User: The target is the [ribosomal protein bS18]-alanine N-acetyltransferase from Parashewanella.

Target sequence: MNTTAQNQFKFVTTKKQHLEQILEIENSAHSYPWSESNLSSCFSRLYHNTGVELNGKLVAFSIIHQVVDESTLMDICVHPNYQGFGFGKQLLIHAIDQAKNRNSAVMMLEVRASNHKALSLYEHLGFTETHRRKEYYQADSKREDAIMMELRFD

Starting nanobody, numbered sequentially: QVQLQESGGGLVQPGGSLRLSCAASGDFFSGFPVGWYRQAPGHQRELVAVKFSDGAELYTESVKGRFTISRDNARKMVYLQMNSLKPEDTAVYYCNARRVVRRGNRLGRYDYWGQGTQVTVSS

In silico complex, binder last:
Amino acid sequence: MNTTAQNQFKFVTTKKQHLEQILEIENSAHSYPWSESNLSSCFSRLYHNTGVELNGKLVAFSIIHQVVDESTLMDICVHPNYQGFGFGKQLLIHAIDQAKNRNSAVMMLEVRASNHKALSLYEHLGFTETHRRKEYYQADSKREDAIMMELRFD
Amino acid sequence: QVQLQESGGGLVQPGGSLRLSCAASGDFFSGFPVGWYRQAPGHQRELVAVKFSDGAELYTESVKGRFTISRDNARKMVYLQMNSLKPEDTAVYYCNARRVVRRGNRLGRYDYWGQGTQVTVSS
Repeated sequence: MNTTAQNQFKFVTTKKQHLEQILEIENSAHSYPWSESNLSSCFSRLYHNTGVELNGKLVAFSIIHQVVDESTLMDICVHPNYQGFGFGKQLLIHAIDQAKNRNSAVMMLEVRASNHKALSLYEHLGFTETHRRKEYYQADSKREDAIMMELRFD
Repeated sequence: QVQLQESGGGLVQPGGSLRLSCAASGDFFSGFPVGWYRQAPGHQRELVAVKFSDGAELYTESVKGRFTISRDNARKMVYLQMNSLKPEDTAVYYCNARRVVRRGNRLGRYDYWGQGTQVTVSS
């Protein structure tokens, strides 16, 4: 989906009042969701939080942490019912543009090695792998490797 | 298990209108997003319209303003009203319903498709 979704949704700054919707999206989409405490801690001044709103309803969100010229994609999540329509890609493109506007030199992220969908999206947008941390993420039977990636703007 | 059956396709002149219908049976649930996709010869299947359970709608740009998706949950019907039809709308149109389930730590996404109905717009 390349074109139609762009004109039928809008980006919004997500604030603490959106926490219930953010938590619902997080819990529905991730196998190992962040806690309410963790998500609620992401509304301080170093965080840049964006959502996708469709017909007045929040359907996706991203959380960016930025200190000076280094930004990190802490979380990006699309509600499962709204996946497959390009919202995740559009949200990430938007977050990258906003980080550039804030004079970021780089955006970094961590992703589970098994999350091939996310890896494919990040690679498509120009992220490259920097290293791996073995057995970093918890999983059903054993811990799972994390892949560290970056997109440089400089 | 969900079965979908389309109807209402046919031959129409440019500028004309058609209304496609899709009858759902089986375990169809009003919470499923429903949609219409189309496939022209030599092209990949593309989204035409989707309607979410909360009433939100998405349309591919080429049909926005001309096509309207709707649903009747009581009758388990999905519709596509197609107005101002153009030759480039010629395709096989497919009804879709999507079910998302969570089983432990795994998300399953299941798409159900109808057999398709041909729409031909020709002068």

Model: All structures and binding changes here are computed predictions, not measurements.

User: Would the nanobody's R109E variant be predicted to bind less well than the starting design?

Model: Yes, less well. R109 in CDR3 only grazes target Q83 and G84. Glutamate forms a salt bridge with target K117, but the binder's R98 also ends up near that lysine. Repulsion might offset the gain, though the contacts don't settle it. The starting design remains the current lead.

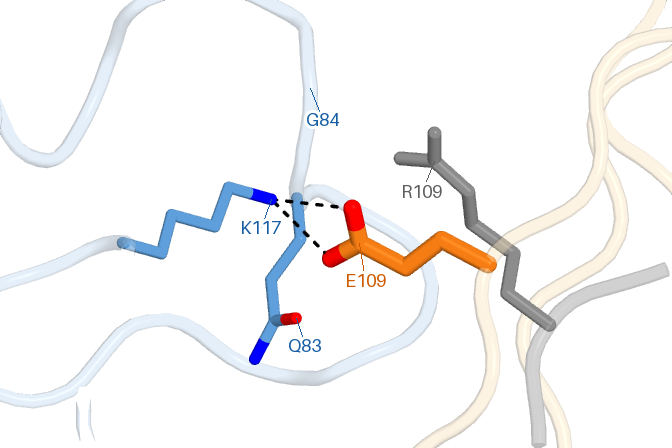
R109E near target Q83, G84 and K117, with the old side chain gray, the new one orange and target residues blue. The close-ups each come from a single predicted structure, whose polar contacts are dashed; some don't hold up in repeat predictions, and the text doesn't count them.

User: Do L58Q, Y59S and R98V together give a predicted gain of affinity?

Model: No, they sharply reduce it. In CDR2, L58 rests against target Q8, L54, F85 and F87, and Y59's backbone hydrogen-bonds to Q8. In CDR3, R98 contacts target F85 and hydrogen-bonds to the Q83 backbone. The variant has no reliable pose. Polar glutamine may suit that largely hydrophobic patch poorly, but the three effects can't be separated.

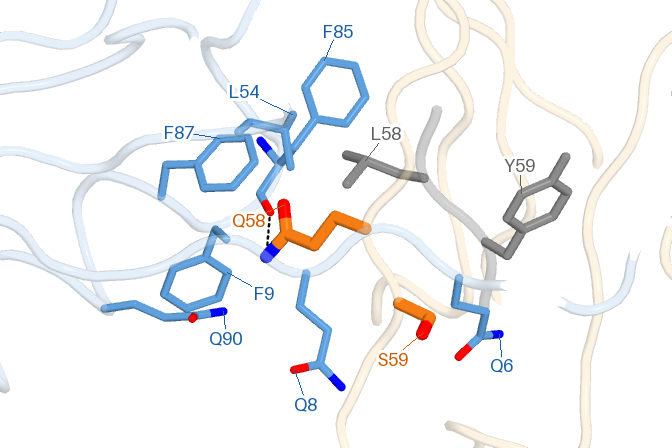
L58Q and Y59S near target Q8, L54, F85 and F87.

User: If F52Y and A56D were the only differences from the current lead, would predicted binding stay the same?

Model: No, it would fall steeply. Both sit in CDR2, F52 against target L54, Y82 and F85, and A56 against target L54 and N55. No dependable binding arrangement emerges. Burying a hydroxyl or a charge among nonpolar groups is costly, so either could be responsible.

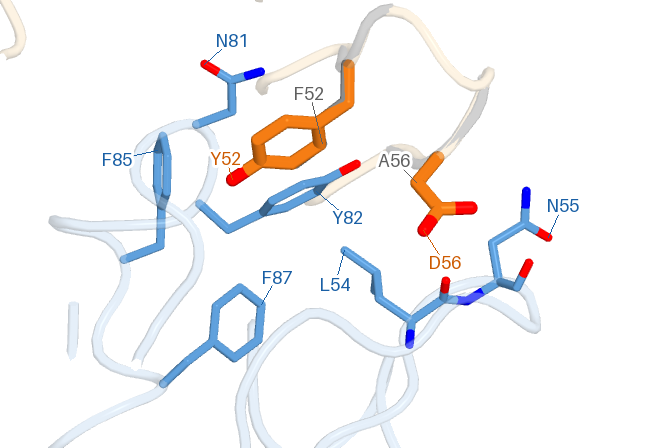
F52Y and A56D laid onto the earlier design's pose, near target L54, N55, Y82 and F85.

User: Would the P33A and R102K variant be expected to bind less well than the current lead?

Model: No, it is predicted to bind better, and becomes the current lead. The binder's P33 in CDR1 touches target N81, while alanine has no lasting contact. R102 in CDR3 hydrogen-bonds to the backbones of target N27, S28 and H30; lysine keeps the N27 bond and leans on S28. Binder L107 also leaves target A29. These thinner contacts don't explain the gain, and neither substitution can be credited alone.

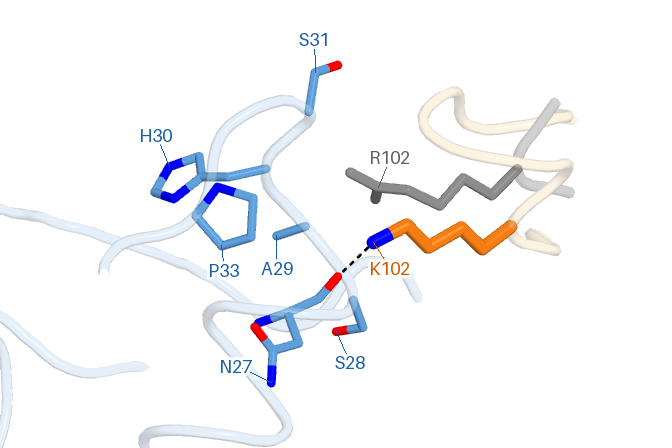
R102K near target N27, S28 and H30.

User: Is V100L with R109Y a gain-of-affinity pair in the predictions?

Model: No, affinity drops sharply. In the current lead's CDR3, V100 sits on target P80 and R109 hydrogen-bonds to target Q83. The variant cannot be placed with confidence. Leucine's longer reach or the exchange of a flexible arginine for a ring might disturb the fit against this target loop.

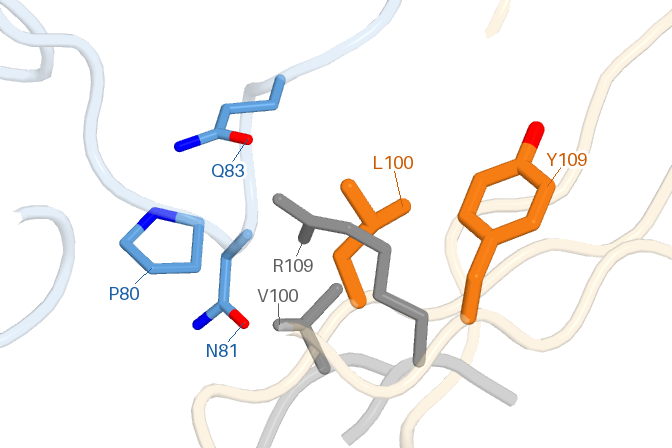
V100L and R109Y near target P80, N81 and Q83.

User: With only F52V, D54F and V100W changed, would computed binding remain the same?

Model: No, it would decrease greatly, and the pose is uncertain. Valine removes the F52 ring from target L54, Y82 and F85. Phenylalanine cannot make the hydrogen bond from binder D54, in CDR2, to target Y82. Tryptophan adds considerable bulk where V100 meets target P80. Any of these could contribute.

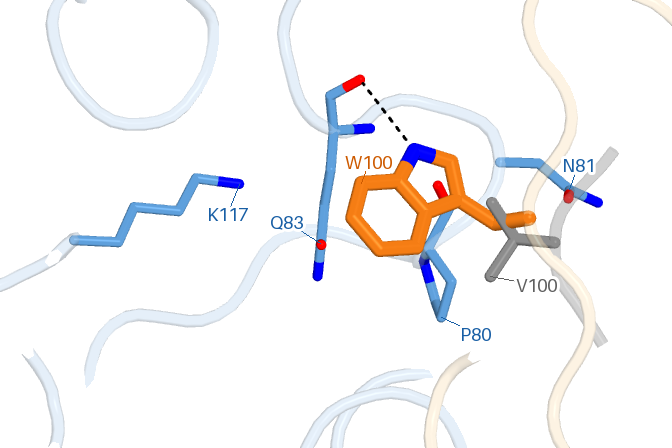
V100W near target P80, N81 and Q83.

User: Would a variant with F52Y, D54Y and Y59W be predicted to bind less well than the current lead?

Model: Yes, far less well, with no trustworthy pose. All three enlarge CDR2 side chains. F52 lies in the target's hydrophobic patch, D54 hydrogen-bonds to target Y82, and Y59 uses its backbone to bond with target A5 and Q8. Crowding around Y82 is one possible cause.

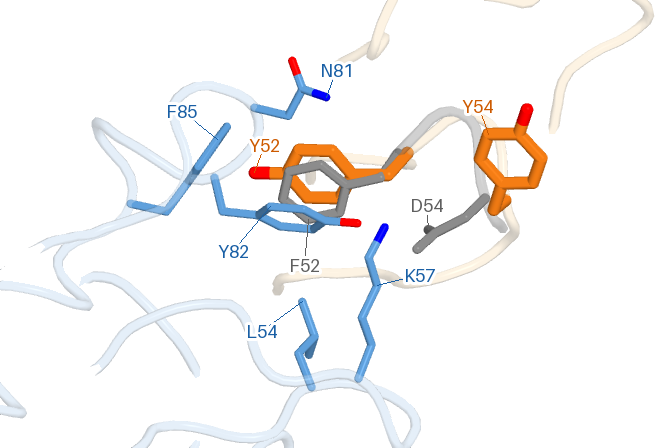
D54Y and F52Y laid onto the earlier design's pose, near target L54, K57, Y82 and F85.

User: Do Y59W and R98S raise predicted affinity?

Model: No, they lower it considerably. W59 keeps the backbone bond to target Q8 and presses against that residue, but loses the bond to A5. Serine at 98 gives up arginine's contacts with target Q83 and F85, and binder R109 also loses Q83. New bonds from binder K102 to target H30 and from binder N105 to target D140 don't compensate. Serine is probably too short here, although this trial doesn't isolate it.

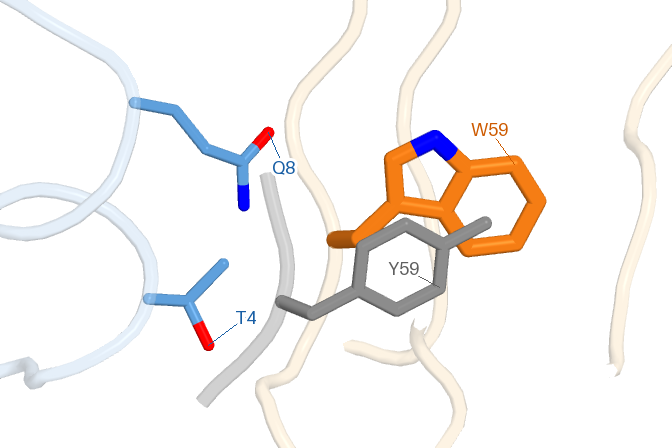
Y59W near target T4 and Q8.

User: If R98K and V100I were the only differences, would modelled binding be unchanged?

Model: No, it would decrease. K98 still lies against target F85 but lacks the Q83 backbone bond, while I100 touches Q83 as well as P80. Binder K102 gains target H30. However, the binder's L47 and L58 lose F85, its A56 loses N55, and its R109 approaches the like-charged target K117. Even conservative substitutions seem able to alter distant packing.

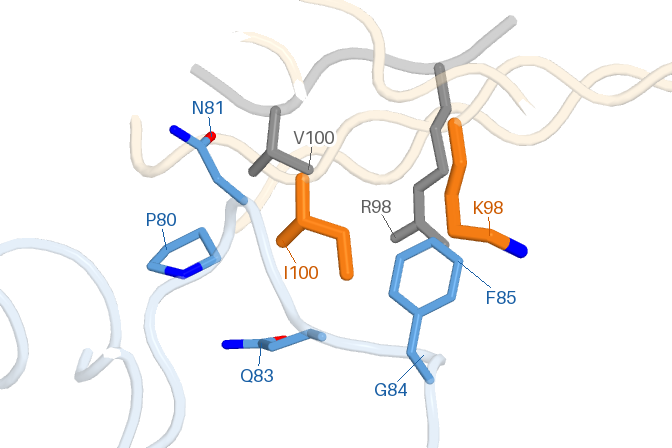
V100I and R98K near target P80, Q83 and F85.

User: Would L58H with K102S be expected to bind less well than the current lead?

Model: Yes, much less well, and no convincing pose is found. Histidine puts a polar ring where leucine meets target Q8, F85 and F87. Serine probably cannot reach the target N27 backbone as lysine does. Both polar replacements for L58 fare poorly, but each comes with other substitutions.

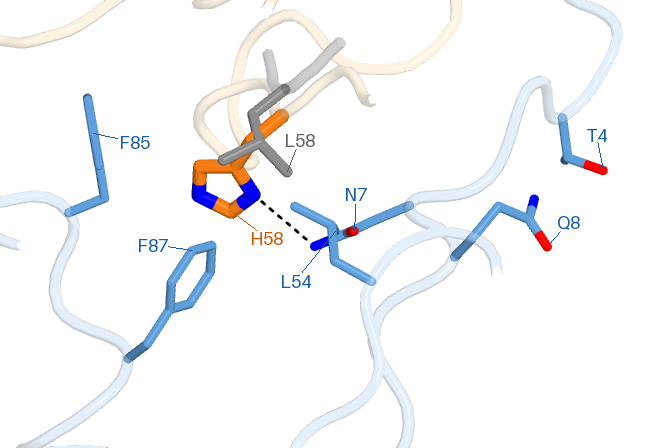
L58H near target Q8, F85 and F87.

User: On the current lead, is R109E a predicted gain-of-affinity substitution?

Model: Yes, affinity improves, and this variant becomes the current lead. Position 109 trades a hydrogen bond to target Q83 for a salt bridge with K117. Binder K102 gains a bond to the target H30 backbone, and N105 one to D140, although L47 and L58 lose target F85 and A56 loses N55. The same salt bridge forms in the first trial, where predicted binding falls, so the benefit appears to depend on P33A, R102K or both.

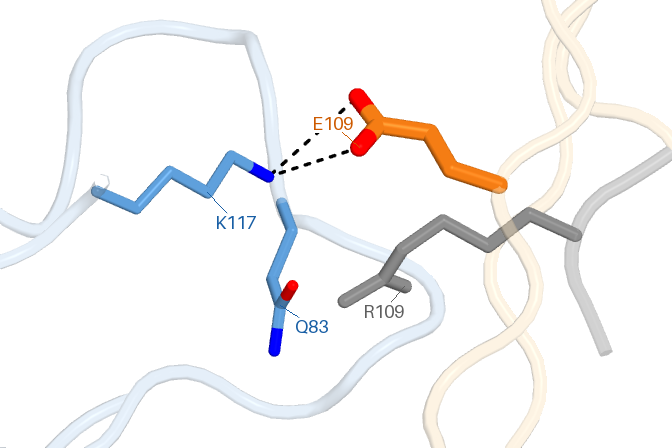
R109E near target Q83 and K117.

User: If D54W were the only difference, would predicted binding remain the same?

Model: No, it would drop substantially. In the current lead, D54 forms a salt bridge with target K57 and hydrogen-bonds to Y82. Tryptophan keeps a Y82 bond and spreads over target L54, N55, K57 and Y82, but loses the charge pair, and the pose moves. The binder's L47 and L58 regain target F85 and its V100 bonds to N81, while R98 loses F85, K102 loses H30 and N105 loses S31. A small acid apparently serves better here than a broad ring.

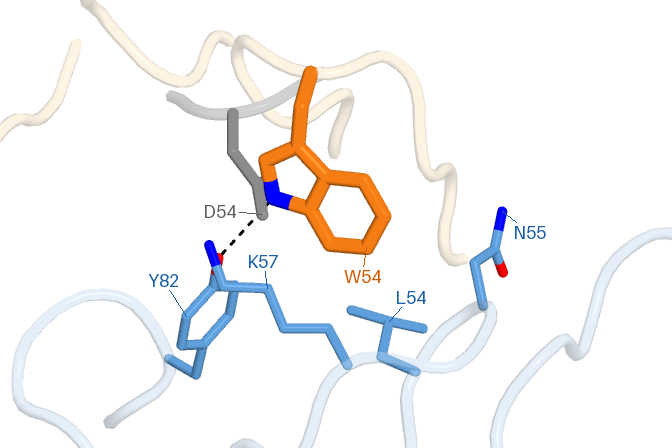
D54W near target L54, N55, K57 and Y82.

User: Would the A33V, F52Y and D54M variant be predicted to bind less well than the current lead?

Model: Yes, by a wide margin, and its placement is unreliable. A33 now touches target F85, as F52 does, so both substitutions add bulk beside that ring. Methionine at 54 cannot form the salt bridge with target K57, a loss that fits the poor showing of every replacement for D54.

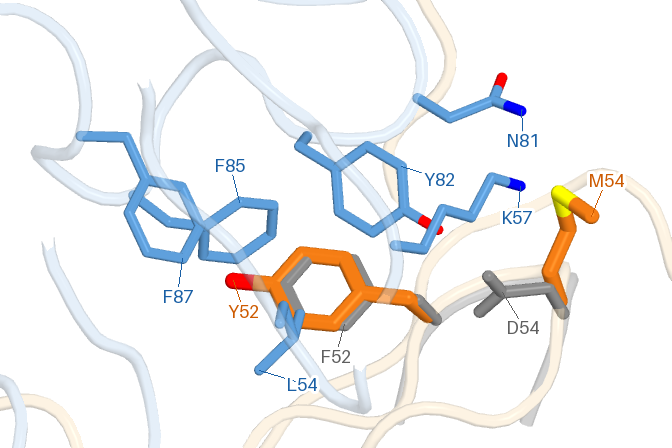
F52Y and D54M laid onto the earlier design's pose, near target L54, K57, Y82 and F85.

User: Do V100N and E109V bring a computed gain in affinity?

Model: No, a large loss. V100 rests on target P80 and Q83. Asparagine stays on P80 and adds hydrogen bonds to the P80 backbone and N81, but leaves Q83. V109 loses the K117 salt bridge and has no stable contact, while binder L58 regains target F85. The new bonds seem not to repay the lost charge pair and nonpolar contact.

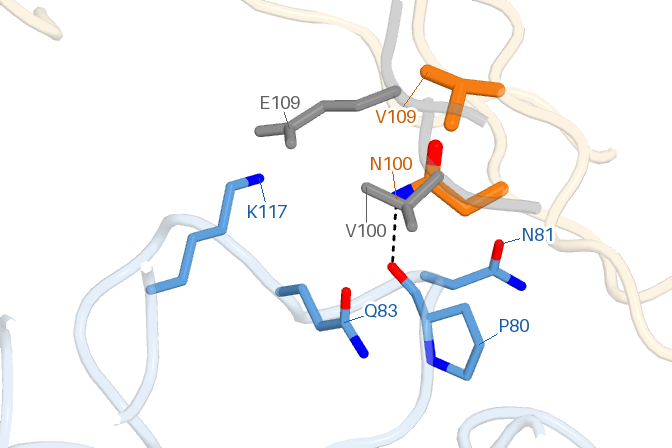
V100N and E109V near target P80, N81, Q83 and K117.

User: If G31K, R98K and N105R were the only differences, would predicted binding stay the same?

Model: No, it would increase, making this the current lead. Position 31 in CDR1 has no persistent contact before or after. K98 keeps target F85 and gives up the Q83 bond, but also sheds R98's close approach to the like-charged K117. In CDR3, R105 keeps asparagine's backbone bond to target S31, adds another bond to the S31 backbone, lies against Y32 and turns the D140 hydrogen bond into a salt bridge. That is a plausible source of the gain, though no substitution is isolated.

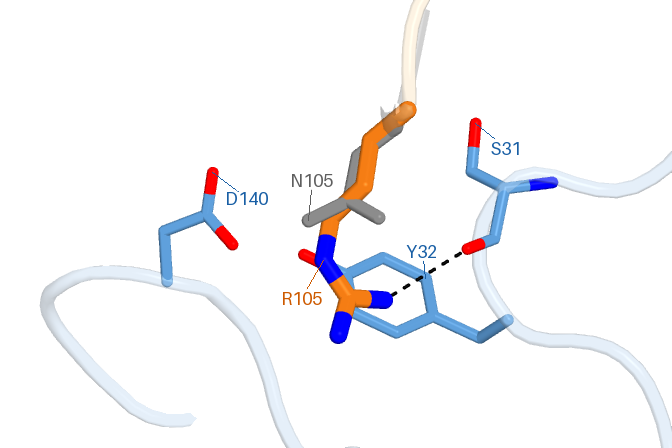
N105R near target S31, Y32 and D140.

User: Which design is best overall?

Model: This last one, carrying G31K, P33A, R98K, R102K, N105R and R109E. It is predicted to bind far better than the start, with a confidently modelled interface.

Final sequence: QVQLQESGGGLVQPGGSLRLSCAASGDFFSKFAVGWYRQAPGHQRELVAVKFSDGAELYTESVKGRFTISRDNARKMVYLQMNSLKPEDTAVYYCNAKRVVKRGRRLGEYDYWGQGTQVTVSS

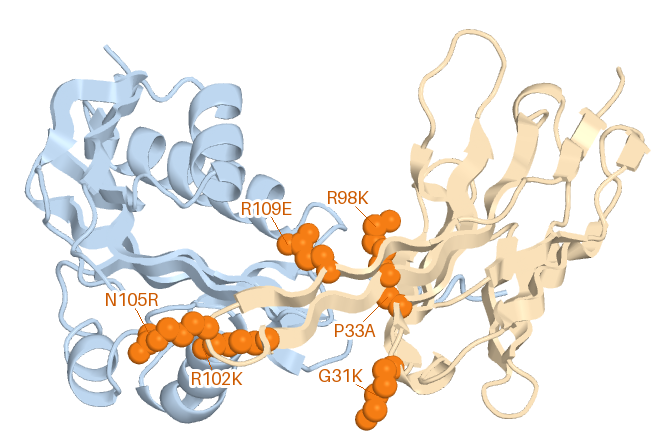
The final complex, with the target pale blue, the binder pale orange and side chains that differ from the start as orange spheres.

User: What does this target want from a binder?

Model: The predictions favor nonpolar cover for target L54, Y82, F85 and F87, supplied by binder A33, V50, F52, A56 and L58. A long side chain at binder 98 also reaches F85, and a compact valine at 100 fits against target P80 and Q83.

Around that core, they favor complementary charges: binder D54 with target K57, R105 with D140, and E109 with K117, the last helping only once P33A and R102K are present. Binder K102 bonds to the target backbone at N27 and H30, and Y59's backbone holds target Q8.

They disfavor a bulky, uncharged residue at binder 54 most clearly. Polar replacements at 52, 56 and 58, short side chains at 98 and 102, and departures from V100 also look risky, though these appear only in combinations.